Substitution analysis of a minibinder against a serine aminopeptidase S33 domain-containing protein

The binder covered a largely helical surface of the target, a serine aminopeptidase S33 domain-containing protein, where methionine, leucine and aromatic side chains lay among polar residues and adjoining loops. All structures and binding outcomes were computed, and none was measured experimentally.

Target sequence: MVKQIMLVLSALILINTAYAAEQNVTLKTEQGELAGSLLMPANKSETVVLIIAGSGPTDRNGNNTQMTNNALKMVAQHFAKDGIASLRYDKRGVAASAPAAIAEQDLRFEHYVNDATGWITYLQQQHGFKRIFVAGHSEGSLVGMMATAKSSSAGFISIAGLGRSGDVVLKEQLASNPAVFEQSEPIIDKLVVGETVDNVNPLLNALFRPSIQPYLMSWIKYDPAKEIKRLSVPVLIVQGTTDIQVKEVDAKALSAAYPKAKLVIIEGMNHVLKDAPKERMANFATYMQPDTPLSESLMPAMTSFIKANESL

Starting binder (69 residues): MTEEEFLKKLEELFMNGFTEGVDEALEMIKEMGFDDELTKKIIEILEKAKKGEATEEEKEQLMAFVYGV

The predicted pose of the binder on its target:
């Protein structure tokens, strides 16, 4: 009788400690609830990192329905091993945040910035963290730096973030196909000056369908090199040399715009934060490799930066 | 068969709305001989496109592969 009671109590204690490591959390917004994961280290932490995913239907782990890489999940797990808490969330309209969707024609880049700001406030008020770092991956870098500028954050980390406005980057990416570029450039130029284009060639709908254009305008309006200048906190800029989506020139533009930032260039790291060659097929193959580890130098750089800036 | 030649073929498919050349693209990628999950996904999307069944999301994935967007 006593032995069975003690066995049951021991099992309950083990179950409770396992669930205490990662917690599902929600942020209430005017347009629905956003879902996230708060991952706590084994020891109590006064420091948390808000991890912001990149563009498209990319979930809190860095995945979508077509590609599973787990890059942001692994980043969170490594932070926990280093004694640092993290929160990663599904952007509105994605995965468990699908109920918070805004219709495509009404969605603006500022919705993502406000959501990130809301999560920073949530971490301060609901969980009492003293130091909140913001880490943005890809498009999440611009979201994160703009949210940091509006909040009391301890520091900012740009991970494979653009350093040039979206119109410049889109033109560069499309220039490899002259036929696509010739039709795209006039559309991009109109969007830059706040004008929409109704007569889009249907073959370009993936990029320029009329319903996405208000979002594109809201995004290309912001120059990351100008936005980073609004920060007054420590900044780390991390960029891989085999990233085929975001180039070293973007990281250098951010570094030039904020000279106090620490710039870390990681040899052989790609856009999903893994070691990969420059060749497109082999590089993109890692986007579907959920168990391939992060590039070895990534987490030491980020953890070292956070720990150097934890002083109060 | 080079990766550059395959990417150029995919760009041609985008410009013609996947109405011709899909079989050639399928032969190209199969001849390259990769056996990873990305290659399987690209083949799956091209097989759907041949039947007119590729979704906008699937076409966007091919475009991201070609242009890095």
């Amino acid at each position: 009788m006593v032995k069975q009671i003690m066995l049951v109590l021991s099992a309950l204690i083990l179950i409770n400690t396992a669930y205490a490591a990662e917690q599902n959390v929600t942020l209430k917004t005017e347009q629905g609830e956003l879902a996230g994961s708060l991952l706590m280290p084994a020891n109590k932490s006064e420091t948390v990192v808000l991890i912001i995913a990149g563009s498209g239907p990319t979930d809190r782990n860095g995945n979508n329905t077509q590609m599973t890489n787990n890059a942001l999940k692994m980043v969170a797990q490594h932070f926990a091993k280093d004694g640092i808490a993290s929160l990663r969330y599904d952007k509105r309209g994605v995965a468990a945040s699908a109920p918070a969707a805004i219709a495509e024609q009404d969605l603006r880049f500022e919705h993502y910035v406000n959501d990130a700001t809301g999560w920073i406030t949530y971490l301060q008020q609901q969980h009492g963290f003293k130091r909140i770092f913001v880490a943005g991956h890809s498009e999440g870098s611009l979201v994160g730096m703009m949210a940091t500028a509006k909040s009391s954050s301890a520091g900012f980390i740009s991970i494979a973030g653009l350093g040039r406005s979206g119109d410049v980057v889109l033109k560069e990416q499309l220039a490899s196909n002259p036929a696509v570029f010739e039709q795209s450039e006039p559309i991009i130029d109109k969007l830059v000056v706040g004008e929409t284009v109704d007569n889009v060639n249907p073959l370009l709908n993936a990029l320029f369908r009329p319903s996405i254009q208000p979002y594109l305008m809201s995004w290309i309006k912001y120059d990351p090199a100008k936005e980073i200048k609004r920060l007054s906190v420590p900044v780390l800029i991390v960029q891989g040399t085999t990233d085929i989506q975001v180039k070293e020139v973007d990281a250098k533009a951010l570094s030039a715009a904020y000279p106090k930032a620490k710039l870390v260039i990681i040899e052989g790291m790609n856009h999903v934060l893994k070691d990969a060659p420059k060749e497109r097929m082999a590089n993109f193959a890692t986007y579907m490799q959920p168990d391939t580890p992060l590039s070895e130098s990534l987490m030491p750089a980020m953890t070292s930066f956070i720990k150097a800036n934890e002083s109060l | 068969m080079t990766e550059e030649e395959f990417l150029k073929k995919l760009e041609e498919l985008f410009m013609n709305g996947f109405t011709e050349g899909v079989d050639e693209a399928l032969e190209m990628i199969k001849e390259m001989g990769f056996d990873d999950e990305l290659t399987k996904k690209i083949i799956e999307i091209l097989e759907k496109a041949k039947k007119g069944e590729a979704t906008e999301e699937e076409k966007e994935q091919l475009m991201a592969f070609v242009y890095g967007v």

Substitutions were made in the binder, and each design was compared with the parent sequence, the best design up to that point.

1. Tyr67Phe altered a helix 4 residue that lay against target Leu174 and Asn177 and hydrogen-bonded to the latter. The substitution was predicted to be tolerated, but was not retained. Phenylalanine lost the hydrogen bond, kept both packing partners and reached target Val180, suggesting that the ring mattered more than its hydroxyl.

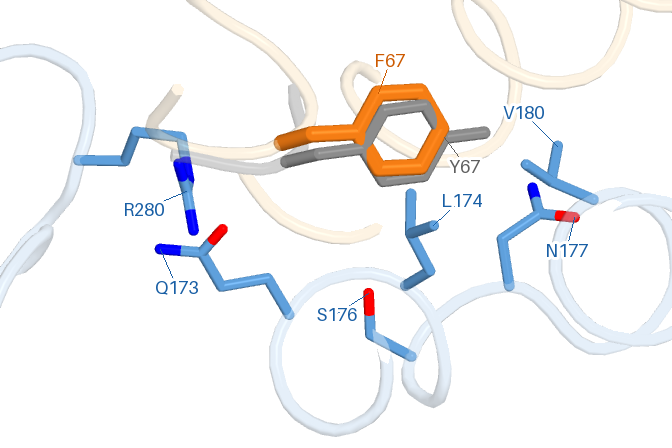
Tyr67Phe near target Leu174, Asn177 and Val180, with the old side chain gray, the new one orange and target residues blue. Only one of the repeated predictions is pictured each time, with dashes for its possible hydrogen bonds; the discussion ignores those that don't recur across predictions.

2. Glu11Asp/Lys41Asp/Glu60Leu replaced residues that respectively contacted target Asn177, Gln66 and Met288, and Ala206 and Arg209. Predicted binding was weaker, and the parent was kept. The complex could not be modelled reliably. Leucine cannot form the salt bridge that Glu60 made with target Arg209, but neither shortened acidic replacement could be ruled out as a cause.

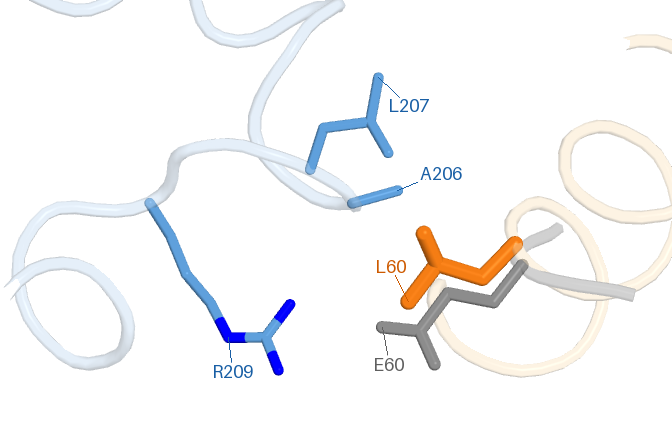
Glu60Leu laid onto the earlier design's pose, beside target Ala206, Leu207 and Arg209.

3. Leu38Ile changed a helix 3 residue resting on target Phe284, Ala285 and Met288. The design underperformed in silico and was dropped. Its placement on the target was uncertain, but isoleucine branches close to the backbone, which may have suited this helical site poorly.

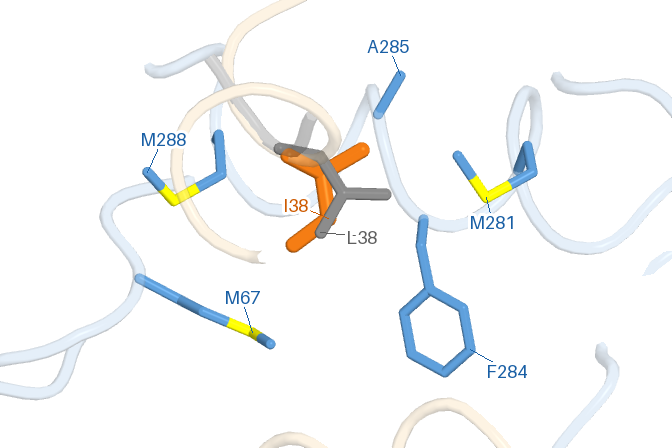
Leu38Ile beside target Phe284, Ala285 and Met288.

4. Leu38Tyr replaced the same leucine, again facing target Phe284, Ala285 and Met288. This design was expected to be a far stronger binder and became the parent sequence. Tyrosine kept those contacts and added target Tyr287, so a flat ring probably fitted this aromatic and methionine surface better. The gain came although binder Lys41 lost its hydrogen bond to target Gln66 and its contact with Met288, and binder Ile42 left target Met281.

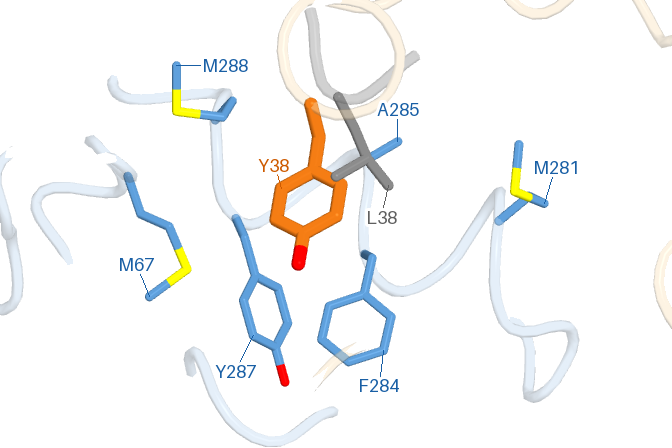
Leu38Tyr among target Phe284, Ala285, Tyr287 and Met288.

5. Met63Phe/Gly68Ala/Val69Ile modified the C-terminal region, where Met63 touched target Leu207, the Gly68 backbone hydrogen-bonded to target Gln173, and Val69 lay against that glutamine. The combination was predicted to be advantageous and was carried forward. Phe63 added target Leu174 and Ala206, Ala68 added target Ile244, and Ile69 reached target Leu207 while its backbone bonded to Gln245. Fuller hydrophobic coverage was a plausible explanation, although no single substitution could be credited.

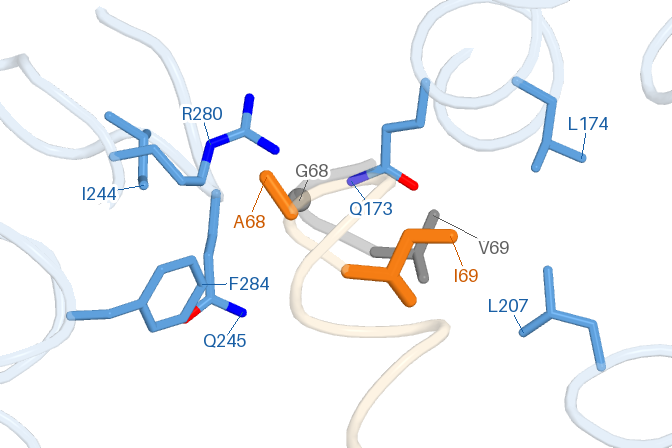
Val69Ile and Gly68Ala near target Gln173, Leu207, Ile244 and Gln245.

6. Phe63Gln/Tyr67Phe/Ile69Val altered residues that together covered target Gln173, Leu174, Asn177, Val180, Ala206 and Leu207. Predicted binding weakened, so the parent stood. Gln63 retained only target Leu207, Phe67 lost target Asn177, and Val69 no longer reached Leu207. Because Tyr67Phe had been tolerated in design 1, reduced nonpolar packing at positions 63 and 69 seemed the likelier cause.

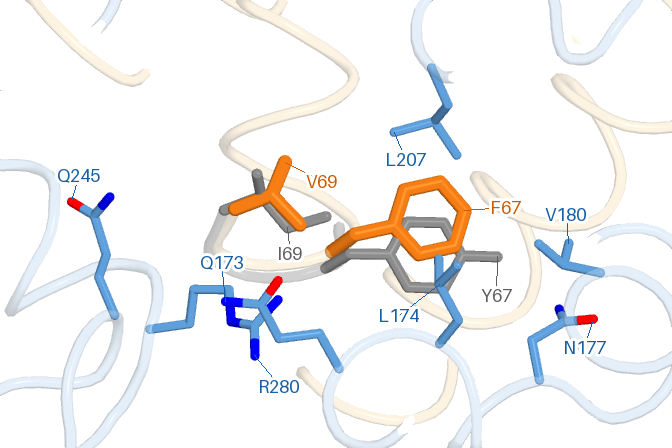
Tyr67Phe and Ile69Val near target Gln173, Leu174, Asn177 and Leu207.

7. Glu11Arg reversed the charge of a helix 1 residue that hydrogen-bonded to target Ser176 and touched Asn177. The substitution was predicted to be severely damaging and was rejected. Arginine still touched Asn177 but lost the hydrogen bond, and binder Lys41 parted from target Gln66. The longer, positive side chain may have been ill suited to this polar site, though the contacts did not fully explain the size of the effect.

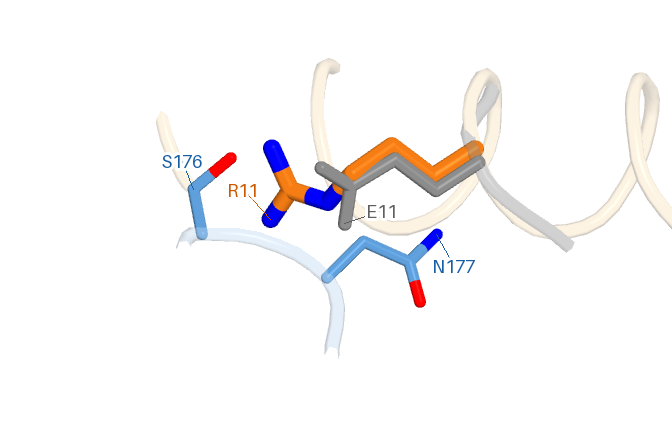
Glu11Arg beside target Ser176 and Asn177.

8. Ala68His enlarged a residue that touched target Ile244 and bonded through its backbone to Gln173. The design was expected to be a weaker binder and was set aside. Histidine added hydrogen bonds to target Arg280 and the Ile244 backbone, but the bonds from binder Ile69 to target Gln245 and binder Glu11 to target Ser176 disappeared. Accommodating the ring may have displaced the binder, outweighing the new contacts.

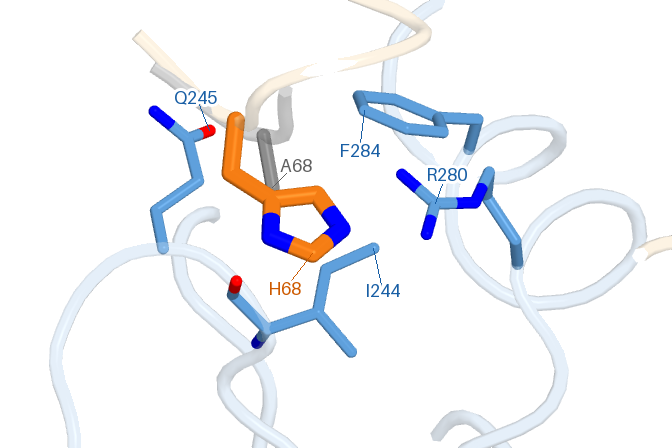
Ala68His among target Ile244, Gln245, Arg280 and Phe284.

9. Gln61Phe replaced a helix 4 residue lying against target Gln66. The design outperformed the parent in silico and succeeded it. Phenylalanine kept that contact and extended to target Met67, whose flexible, sulfur-containing side chain can pack well against aromatic rings. This apparently outweighed the loss of a hydrogen bond between binder Glu57 and target Thr65.

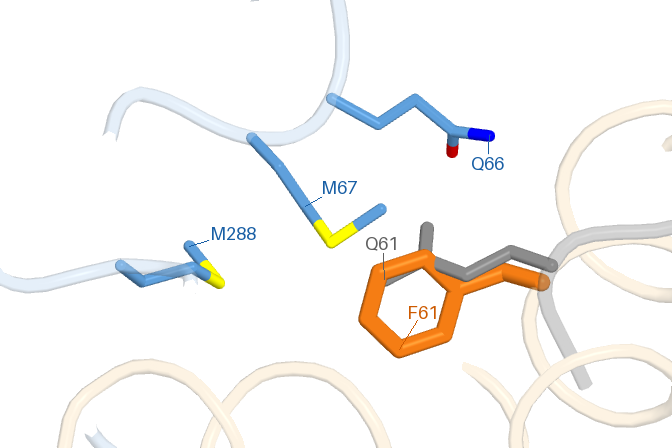
Gln61Phe beside target Gln66, Met67 and Met288.

10. Glu57Asp shortened a residue that only grazed target Gln66. Predicted binding was essentially unchanged, and the parent was retained. Aspartate made equally marginal contact, as might be expected of a conservative change at the interface rim.

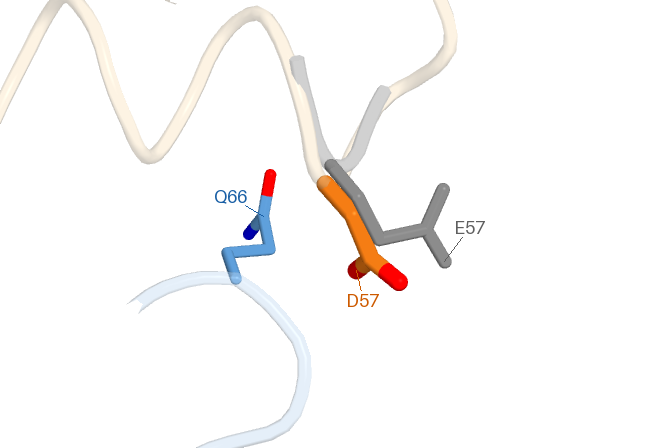
Glu57Asp near target Gln66.

11. Lys41Ser shortened a helix 3 side chain resting on target Gln66. The substitution was predicted to be damaging and was not adopted. Serine lost Gln66 and merely brushed target Met288, suggesting that the length of lysine was needed to span the gap.

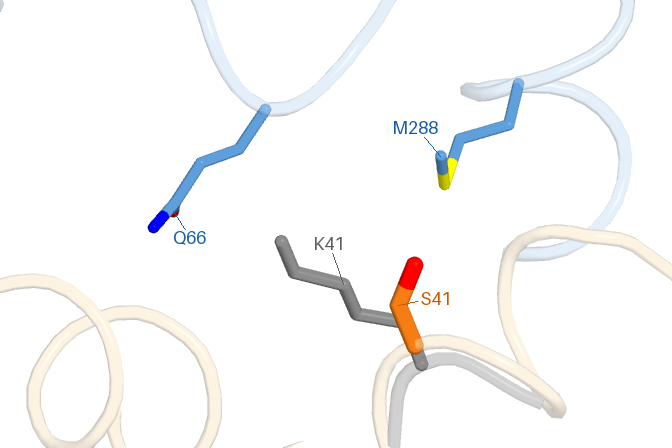
Lys41Ser near target Gln66 and Met288.

12. Met32Phe changed a helix 2 residue in marginal contact with target Met281. The substitution was predicted to be tolerated, leaving the parent in place. Phenylalanine packed against Met281 and binder Phe34 gained target Ala282, but binder Thr39 lost Met281. Packing around this methionine therefore seemed to be redistributed without net benefit.

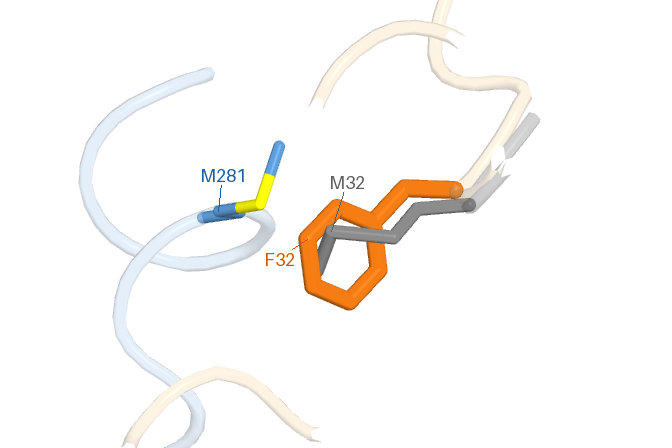
Met32Phe beside target Met281.

13. Thr39Leu/Glu57Val/Phe61Tyr replaced residues that respectively touched target Met281, grazed Gln66, and covered Gln66 and Met67. Predicted binding was much weaker, and the design was discarded. Leu39 kept Met281 and Val57 packed against Gln66, but Tyr61 lost Met67 and binder Ile29 lost Met281. The added hydroxyl may have shifted the ring off Met67, although crowding by Leu39 or the poor helix propensity of valine could also have contributed.

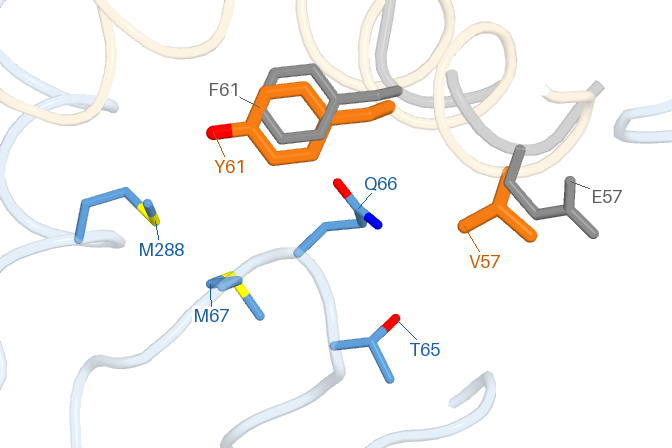
Phe61Tyr and Glu57Val near target Thr65, Gln66 and Met67.

14. Glu3Pro altered a helix 1 residue that lay along target Glu279, Arg280 and Met281 and hydrogen-bonded to the backbone of the last two. The design underperformed in silico and was not pursued. Proline lost those bonds and all contact with Arg280. Its ring cannot replace a carboxylate as an acceptor, which probably outweighed the contacts gained elsewhere.

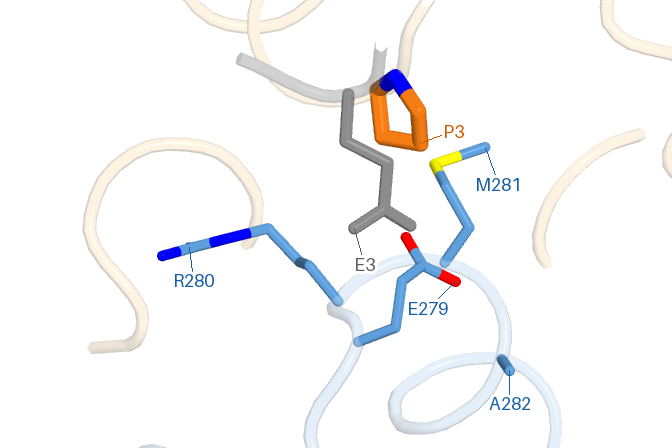
Glu3Pro beside target Glu279, Arg280 and Met281.

15. Phe34Gln/Glu58Ile/Tyr67Asp replaced residues that respectively touched target Met281, grazed Gln66, and covered Leu174, Asn177 and Val180. This design was expected to be a far weaker binder and was rejected. No dependable binding geometry emerged. Exchanging aromatic rings for polar groups on hydrophobic surfaces was a likely cause, but the individual effects could not be separated.

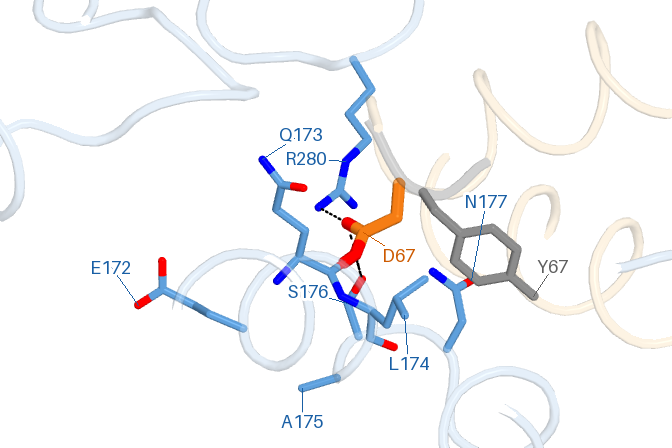
Tyr67Asp near target Gln173, Leu174 and Asn177.

16. Met15Glu/Phe34Leu/Tyr38His changed residues that respectively contacted target Ala179, Met281, and the patch formed by Met67, Phe284, Tyr287 and Met288. The combination was predicted to be tolerated and did not displace the parent. Glu15 and Leu34 kept their partners, while His38 retained only Phe284 and Met288, and binder Phe6 gained target Met281. A smaller flat ring may thus have sufficed at position 38, unless other changes compensated.

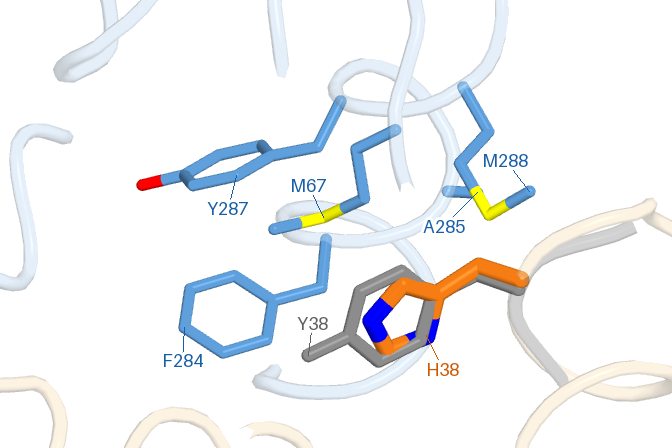
Tyr38His among target Met67, Phe284, Tyr287 and Met288.

The best sequence overall was design 9, which carried Leu38Tyr/Gln61Phe/Met63Phe/Gly68Ala/Val69Ile. It had a confidently modelled interface and was predicted to bind far more strongly than the starting binder.

Final binder: MTEEEFLKKLEELFMNGFTEGVDEALEMIKEMGFDDEYTKKIIEILEKAKKGEATEEEKEFLFAFVYAI

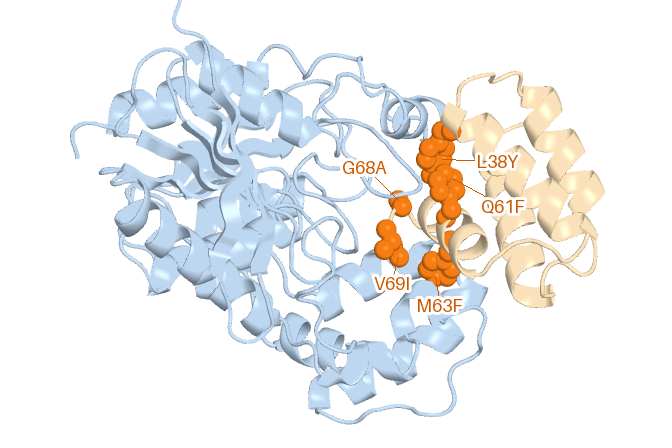
The final complex, with the target pale blue, the binder pale orange and side chains that differ from the start as orange spheres.

Taken together, the predictions favored aromatic rings on the target's hydrophobic patches. The clearest cases were tyrosine at binder position 38, against target Phe284, Tyr287 and Met288, and phenylalanine at 61, against target Gln66 and Met67. Position 67 accepted tyrosine or phenylalanine over target Leu174. Phe63, Ala68 and Ile69 were favored as a group, with the larger side chains covering target Leu207 and the small alanine fitting beside Ile244. Among polar positions, the predictions favored keeping Glu3 at the backbone of target Arg280 and Met281, Glu11 beside target Asn177, and the long Lys41 against target Gln66. Binder Phe65 also lay against target Arg280, Met281 and Phe284, but was never varied.

The predictions disfavored proline at binder position 3, arginine at 11, isoleucine at 38, serine at 41 and histidine at 68. Leucine at 60, tyrosine at 61, glutamine at 34 or 63 and aspartate at 67 were suspect, but occurred only in combinations. Additional contacts did not always bring a predicted gain, particularly when existing ones were lost in exchange.